The starting design was a 68-residue minibinder, a short N-terminal loop followed by two helices, and it had no well-defined pose on its target, a bacterial IS200/IS605 family transposase. All structures and binding outcomes here are computed predictions, and none comes from an assay.

Target sequence: MPQSLSLLLVHVVFSTKERYPFLNENVREPLYAYMAAAVRNAGCECYRIGGVADHVHLAIRLSRTTSVSELIELLKTSSSKWLKEQSIKKFAWQRGYAVFSVGPDDRDALLTYIDSQAEHHRKISFQDEFRAFLTRYGIAFDERYVWD

Starting design: QRPLLPMNDEMLRILMQYRDAARRYDELYDRQKRGEGDYARELFQLHARLQALFRQFEAALARHRARQ

A model of the two together, with the target as the first chain:
């Protein structure tokens, strides 16, 4: 019996209207949970959602039968209604979106990237992360030569 | 008392590329945070590059240790 196979991984980004910072810290986790459920109800898989006060990022595996434009319109329409019910009465998304295809080998990089967006602040810089690695593995380096 | 492993030229070159990519990432991240542009694609690409450079450094470290 023949089957149709697909692996369509996309990175979706869209913004609040005029980048107004509507998405306060308290609303983000519930919003992401709401949107993840909407993605699943549309027959797609949601690997990650994150963002900041004026953007959301999604990592989604599209179903074979769902257009990305229809999914994004569903997400925007339903989440806008939900956000207004959460007392953000003037909420609006900016019209438009960005979608980039992502290869399977880059999936984990995308999820890690979105997680870095979901945090309010980076706790340590990339330089500090690498310095910690060098120290842990006993590798000599001159801070003046490398970092500055 | 375990002596520190000195960095060879390959490891140093990778580290310098990492530094440069990290500085660029921070610059664009701060611009996007201030609302001065939408750099989602560039930030993802730089983040993926940083991860790749880290893996390259790990491989170079493993080779360097094998020669010691």
């Amino acid at each position: 019996m023949p089957q149709s196979l697909s692996l369509l991984l996309v990175h979706v980004v869209f913004s609040t209207k005029e980048r107004y910072p509507f998405l306060n810290e308290n609303v983000r986790e519930p919003l992401y949970a709401y949107m993840a459920a909407a993605v699943r109800n549309a027959g797609c898989e949601c690997y990650r959602i994150g963002g900041v006060a004026d953007h959301v990022h999604l990592a989604i595996r599209l179903s074979r039968t769902t257009s990305v434009s229809e999914l994004i319109e569903l997400l925007k329409t339903s989440s806008s209604k939900w956000l207004k019910e959460q007392s953000i009465k003037k909420f609006a998304w900016q019209r438009g979106y960005a979608v980039f295809s992502v290869g399977p080998d880059d999936r984990d990089a995308l999820l890690t990237y979105i997680d870095s967006q979901a945090e309010h602040h980076r706790k340590i810089s990339f330089q500090d992360e690498f310095r910690a690695f060098l120290t842990r593995y006993g590798i000599a380096f001159d801070e003046r030569y490398v970092w500055d | 008392q375990r002596p520190l492993l000195p960095m060879n030229d390959e490891m140093l070159r990778i580290l310098m590329q990492y530094r440069d990519a990290a500085r660029r990432y921070d610059e664009l991240y701060d611009r996007q945070k201030r609302g001065e542009g939408d750099y989602a694609r560039e930030l993802f690409q730089l983040h993926a590059r940083l991860q790749a450079l880290f893996r390259q450094f790990e491989a170079a470290l493993a080779r360097h240790r094998a020669r010691q």

Each step mutated the baseline, the best design up to that point, and was compared with it.

## Step 1: F44Y

For the F44Y variant, binding was expected to be weaker than the baseline's. The mutation added a hydroxyl to an aromatic ring on the binder's second helix. Neither version had a reliable pose, so contacts could not explain the loss.

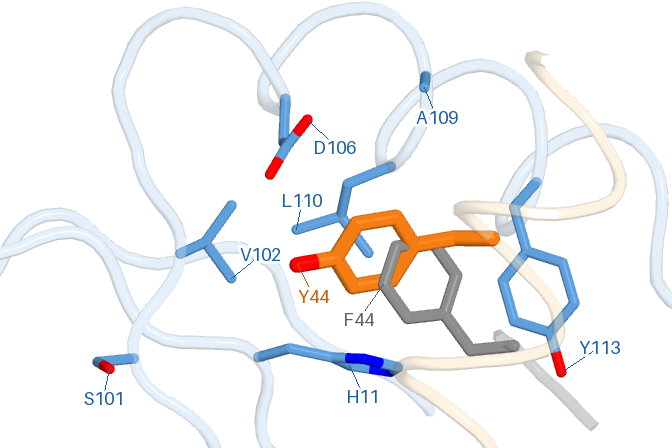
F44Y near target H11, V102, L110 and Y113, with the old side chain gray, the new one orange and target residues blue. Dashes in these pictures mark polar contacts in a single prediction; a bond that most other predictions lack is treated as absent in the text.

## Step 2: H47M

With H47M, the binder likely ranked alongside the baseline. A flexible, nonpolar side chain replaced a polar ring on the second helix, and the pose remained uncertain.

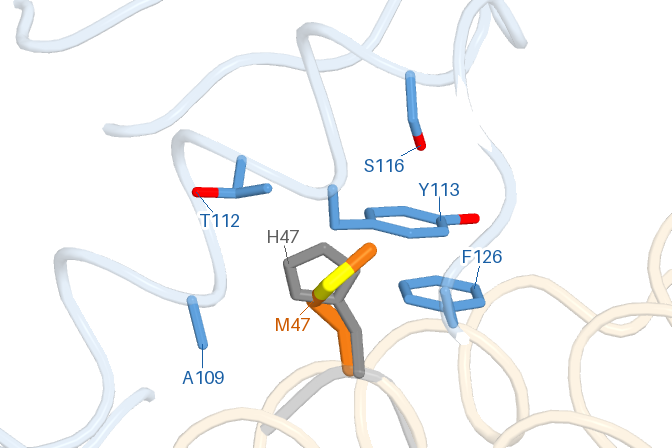
H47M near target T112, Y113, S116 and F126.

## Step 3: Y29D and Q51T

Predicted binding worsened with Y29D and Q51T. The first helix traded an aromatic ring for a negative charge, and the second gained a short, branched side chain. With no settled pose, neither mutation could be singled out.

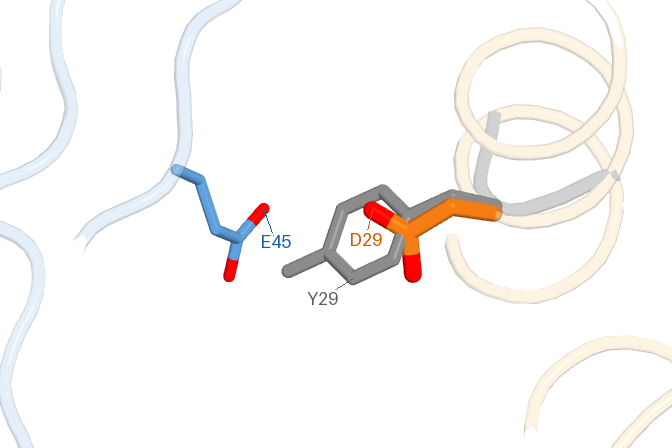
Y29D near target E45, with the old binder laid onto the new pose.

## Step 4: F44L

With F44L, the modelled complex seemed more loosely bound. Leucine kept the position hydrophobic but was smaller and lacked the ring, which may have mattered, though there was still no trustworthy pose to inspect. The starting design remained the baseline.

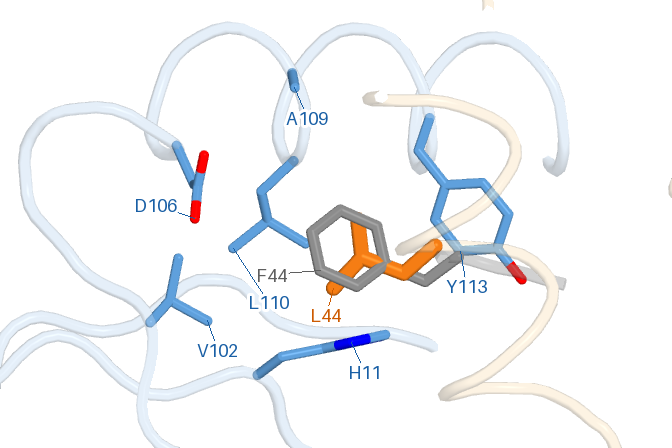
F44L near target V102, A109, L110 and Y113.

## Step 5: M16Q

M16Q was predicted to make the binder bind better, and it became the baseline. The design now had a well-defined pose, in which Q16, on the first helix, only grazed target Y145. A polar amide may suit this edge of the interface better than methionine, but so light a contact did not explain the gain.

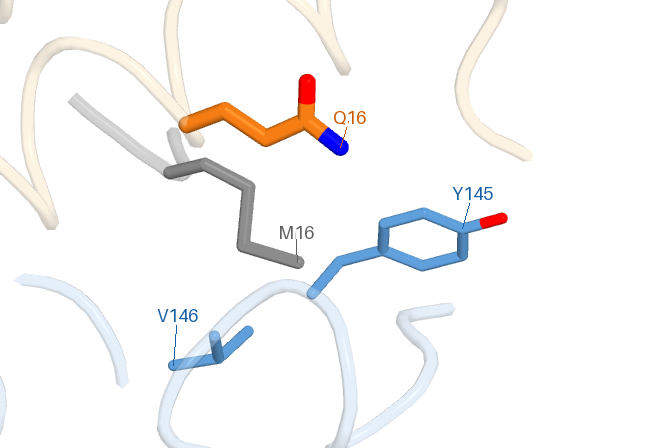
M16Q beside target Y145 and V146.

## Step 6: R19Q

The computed outcome of R19Q was no real change in binding, so it was not kept. On the first helix, binder R19 had hydrogen-bonded to the backbone of target Y145 and rested against V146. Glutamine instead bonded to the V146 backbone and leaned on Q127, while binder R23 lost its bond to the backbone of target W147. The positive charge appeared dispensable.

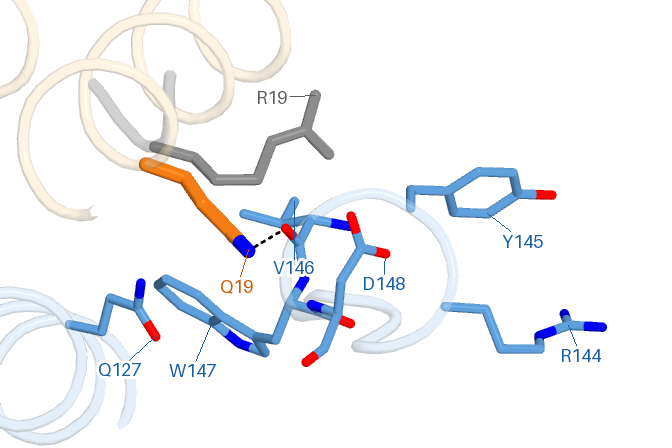
R19Q near target Q127, Y145, V146 and W147.

## Step 7: M7L, F54H and L61F

For the variant with M7L, F54H and L61F, binding was expected to fall below the baseline's. In the binder's loop, M7 had lain against target L134, I139 and F141. On the second helix, F54 had met target F130 and F133, and L61 had met F133 and I139. Afterwards the pose was uncertain. A polar histidine among phenylalanines was a plausible cause, but so was a poorer fit at either of the other sites.

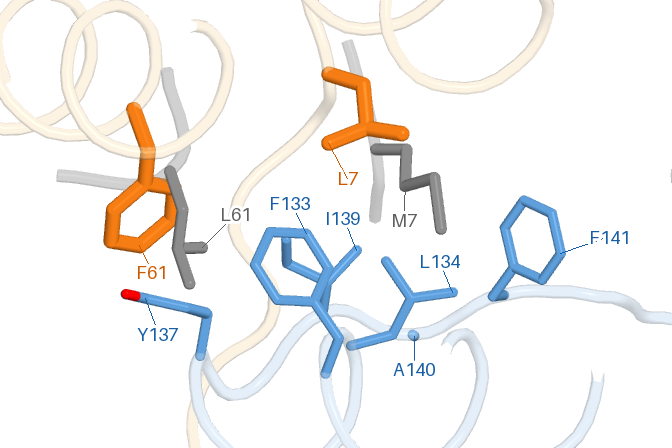
M7L and L61F near target F133, L134, I139 and F141.

## Step 8: A22Y

With A22Y, the binder likely ranked below the baseline. This first-helix alanine had just brushed target F126 and Q127, and with tyrosine the design no longer docked reliably. The ring was probably too large for the gap, a reminder that a light contact need not mean spare room.

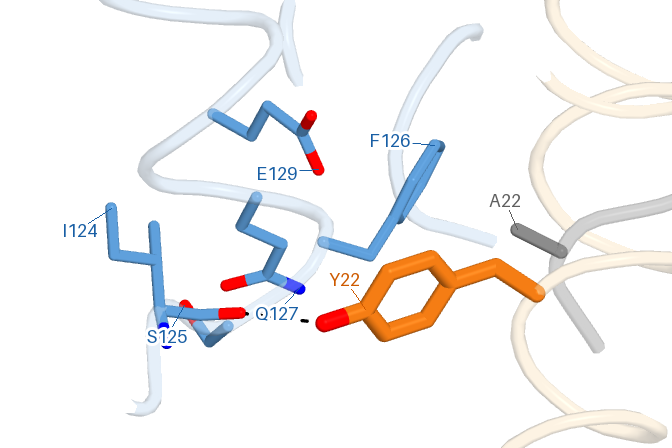
A22Y near target F126 and Q127.

## Step 9: L15F, F44I and H47Y

Predicted binding worsened sharply with L15F, F44I and H47Y. On the first helix, L15 had touched target F130 and V146. On the second, F44 had covered target A109, L110 and Y113, while H47 had met T112, Y113 and F126 and hydrogen-bonded to S116. The variant lost its defined pose. Removing the ring at 44 echoed step 4, but the damage could not be assigned to one mutation.

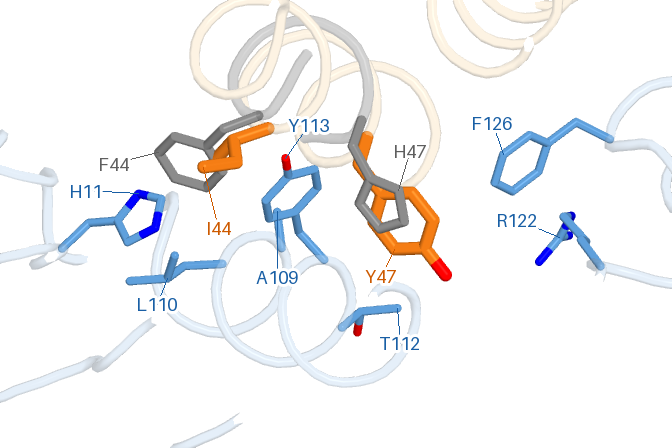
F44I and H47Y near target A109, L110, Y113 and F126.

## Step 10: L5E

With L5E, the modelled complex seemed just as tightly bound, and the baseline stayed. Both residues joined the binder's loop to target G138 and A140 through backbone-to-backbone hydrogen bonding. Such bonds do not use the side chain, which probably explains why even a charge was tolerated.

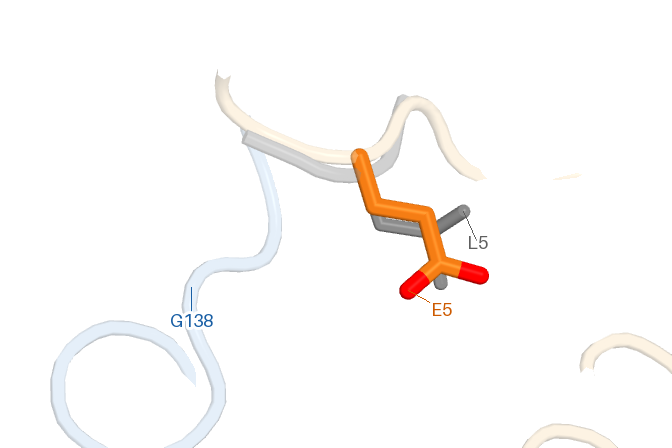
L5E beside target G138.

## Step 11: R19M and H47F

R19M and H47F together were predicted to make the binder bind better, and both entered the baseline. M19 gave up arginine's bond to the target Y145 backbone but nestled against Q127, F130 and V146. F47 kept histidine's packing with target T112, Y113 and F126, without the bond to S116. Binder R23 also lost its bond to target W147. Covering these largely hydrophobic surfaces apparently outweighed the lost hydrogen bonds, though neither mutation was tested alone.

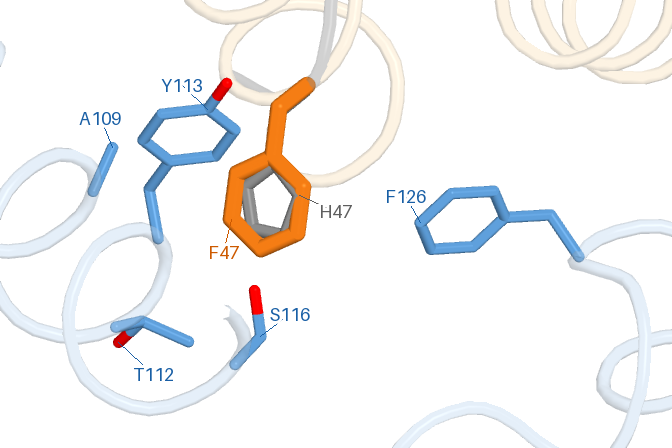
H47F near target T112, Y113, S116 and F126.

## Step 12: Y18W and F57L

The computed outcome of Y18W and F57L was a loss of binding. Y18, on the first helix, had packed against target F126 and F130, and F57, on the second, against F130, F133 and L134. With one ring enlarged and the other removed, the pose became unreliable. Either could have spoiled the fit around F130.

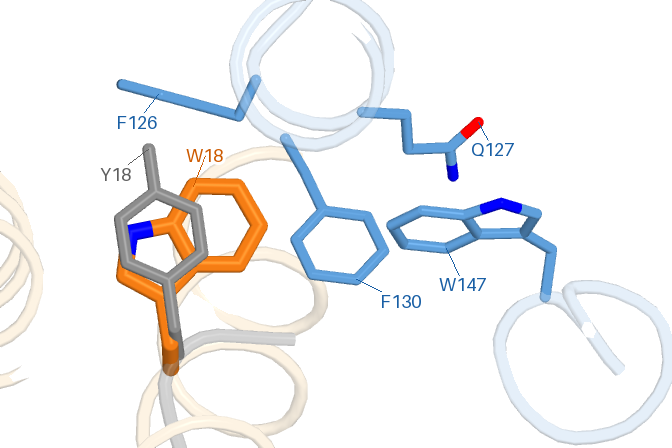
Y18W near target F126, Q127 and F130.

## Step 13: K33R

For the K33R variant, binding was expected to be on par with the baseline's, so it was set aside. Both side chains were positively charged, and neither made lasting contact with the target from this spot late in the first helix.

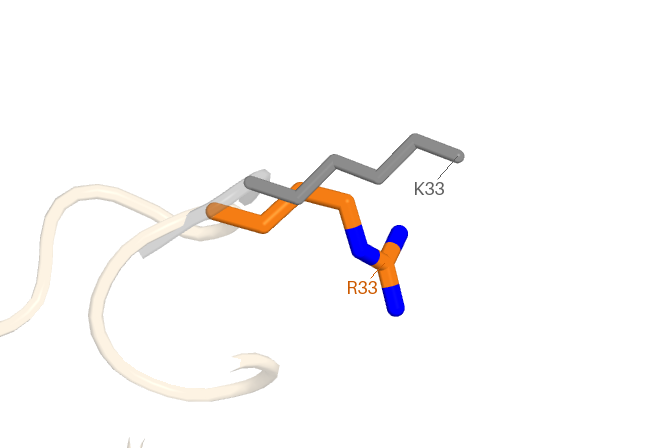
K33R, with no target residue close enough to be drawn.

## Step 14: A48V

With A48V, the binder likely ranked level with the baseline, which stayed unchanged. On the second helix, alanine and valine alike only skimmed target D106 and A109, so the extra bulk added no evident packing.

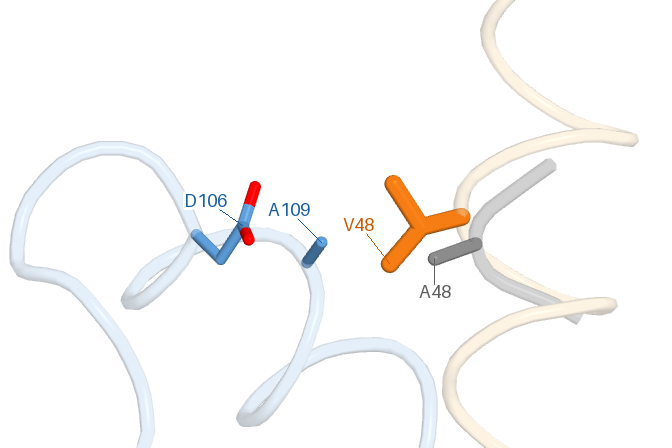
A48V near target D106 and A109.

## Step 15: Y18K

Predicted binding worsened with Y18K. Lysine still reached target F130 but lost tyrosine's contact with F126, and a new salt bridge between binder D26 and target R122 did not make up the difference. Together with step 12, this suggested that a tyrosine-sized ring suited the space between the two phenylalanines.

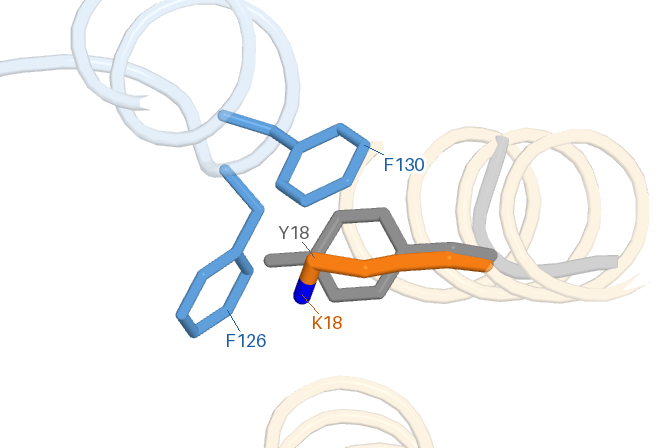
Y18K near target F126 and F130.

## Step 16: L15F

With L15F, the modelled complex seemed more tightly bound, and the mutation joined the baseline. Leucine had by now been touching only target F130, whereas phenylalanine also reached L134, Y145 and V146, apparently filling a hydrophobic hollow. This pointed to F44I or H47Y as the trouble in step 9, although the baseline had changed since then.

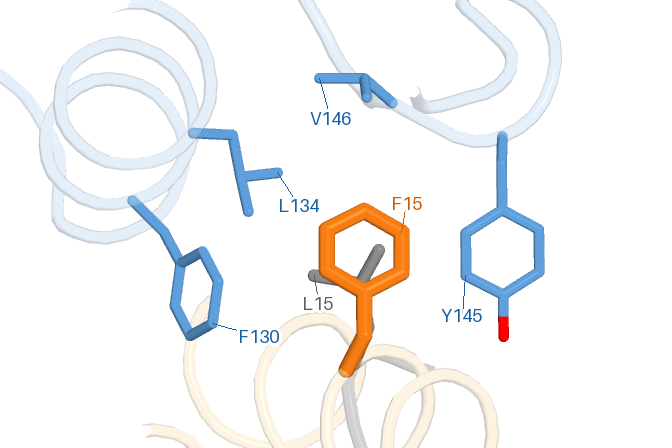
L15F among target F130, L134, Y145 and V146.

## Step 17: A40H, F44W and Q51F

A40H, F44W and Q51F were predicted to make the binder bind better, and all were carried forward. Each enlarged a side chain on the second helix. A40 had touched only target F100, and H40 also reached V13 and H55 in the target's strands. W44 retained phenylalanine's contacts with target V102, A109, L110 and Y113 and added H11 and D106.

Q51 had grazed target F126, whereas F51 lay across D108, A109 and T112. Binder F47 also picked up target A109. The broader packing probably explained the gain, but each mutation's share was unknown.

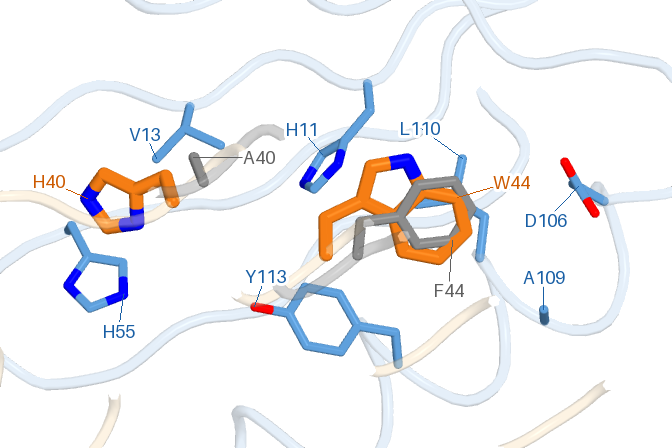
F44W and A40H near target H11, V13, H55, L110 and Y113.

## Step 18: K33R and L50F

The computed outcome of K33R and L50F was a gain in binding, and both were kept. R33 now lightly touched target R19, and on the second helix F50 packed against target F126, as leucine had. Binder Y18 gained a hydrogen bond to the F126 backbone, while M19 bonded through its own backbone to target Q127 and packed against R131. Since K33R alone had been neutral on an earlier baseline, the new ring beside F126 was the likelier cause, though it was never isolated.

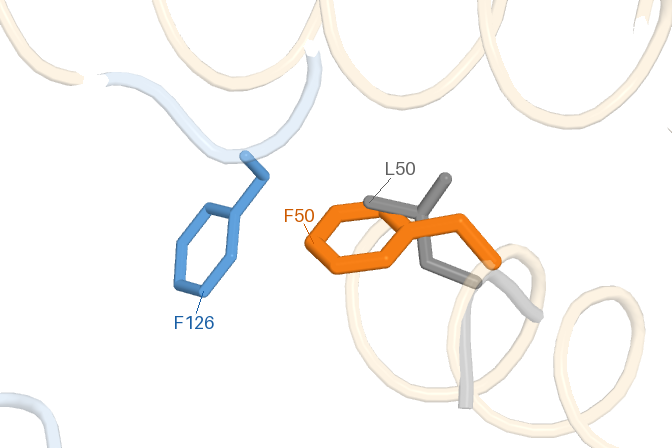
L50F beside target F126.

## What the predictions favored

The best design came from step 18 and carried L15F, M16Q, R19M, K33R, A40H, F44W, H47F, L50F and Q51F. It had a confidently modelled interface and was predicted to bind far better than the start.

Final design: QRPLLPMNDEMLRIFQQYMDAARRYDELYDRQRRGEGDYHRELWQLFARFFALFRQFEAALARHRARQ

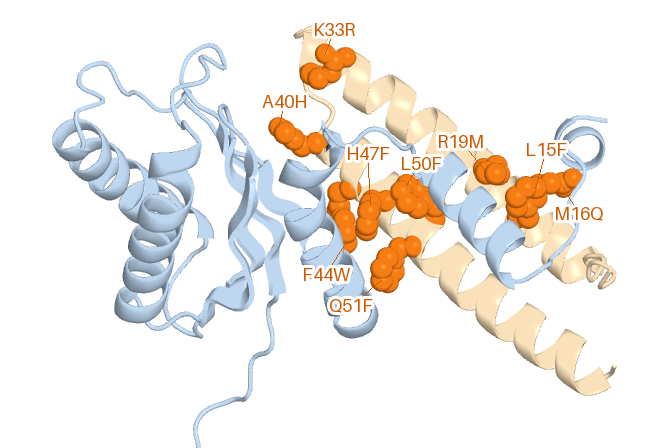
The whole final complex, with the target pale blue, the binder pale orange and side chains that differ from the start as orange spheres.

The predictions favored broad, largely aromatic coverage of the target's hydrophobic surface. Around target F126, F130, F133 and L134, that meant rings at binder positions 15, 18, 50, 54 and 57, methionine at 19 and a small residue at 22. Toward target A109, T112 and Y113, it meant tryptophan at 44 and phenylalanines at 47 and 51, with histidine at 40 reaching the strands, although these choices succeeded only in combinations.

At the edges, the favored design had hydrophobic M7 and L61 against target I139, a polar Q16 bonded to the target Y145 backbone, and a backbone pairing at position 5 that tolerated either side chain tried. The predictions argued against bulk at 22, lysine at 18, and leucine or tyrosine at 44, and more tentatively against disturbing the rings at 54 and 57. Hydrogen bonds from side chains at 19 and 47 appeared expendable when hydrophobic packing took their place.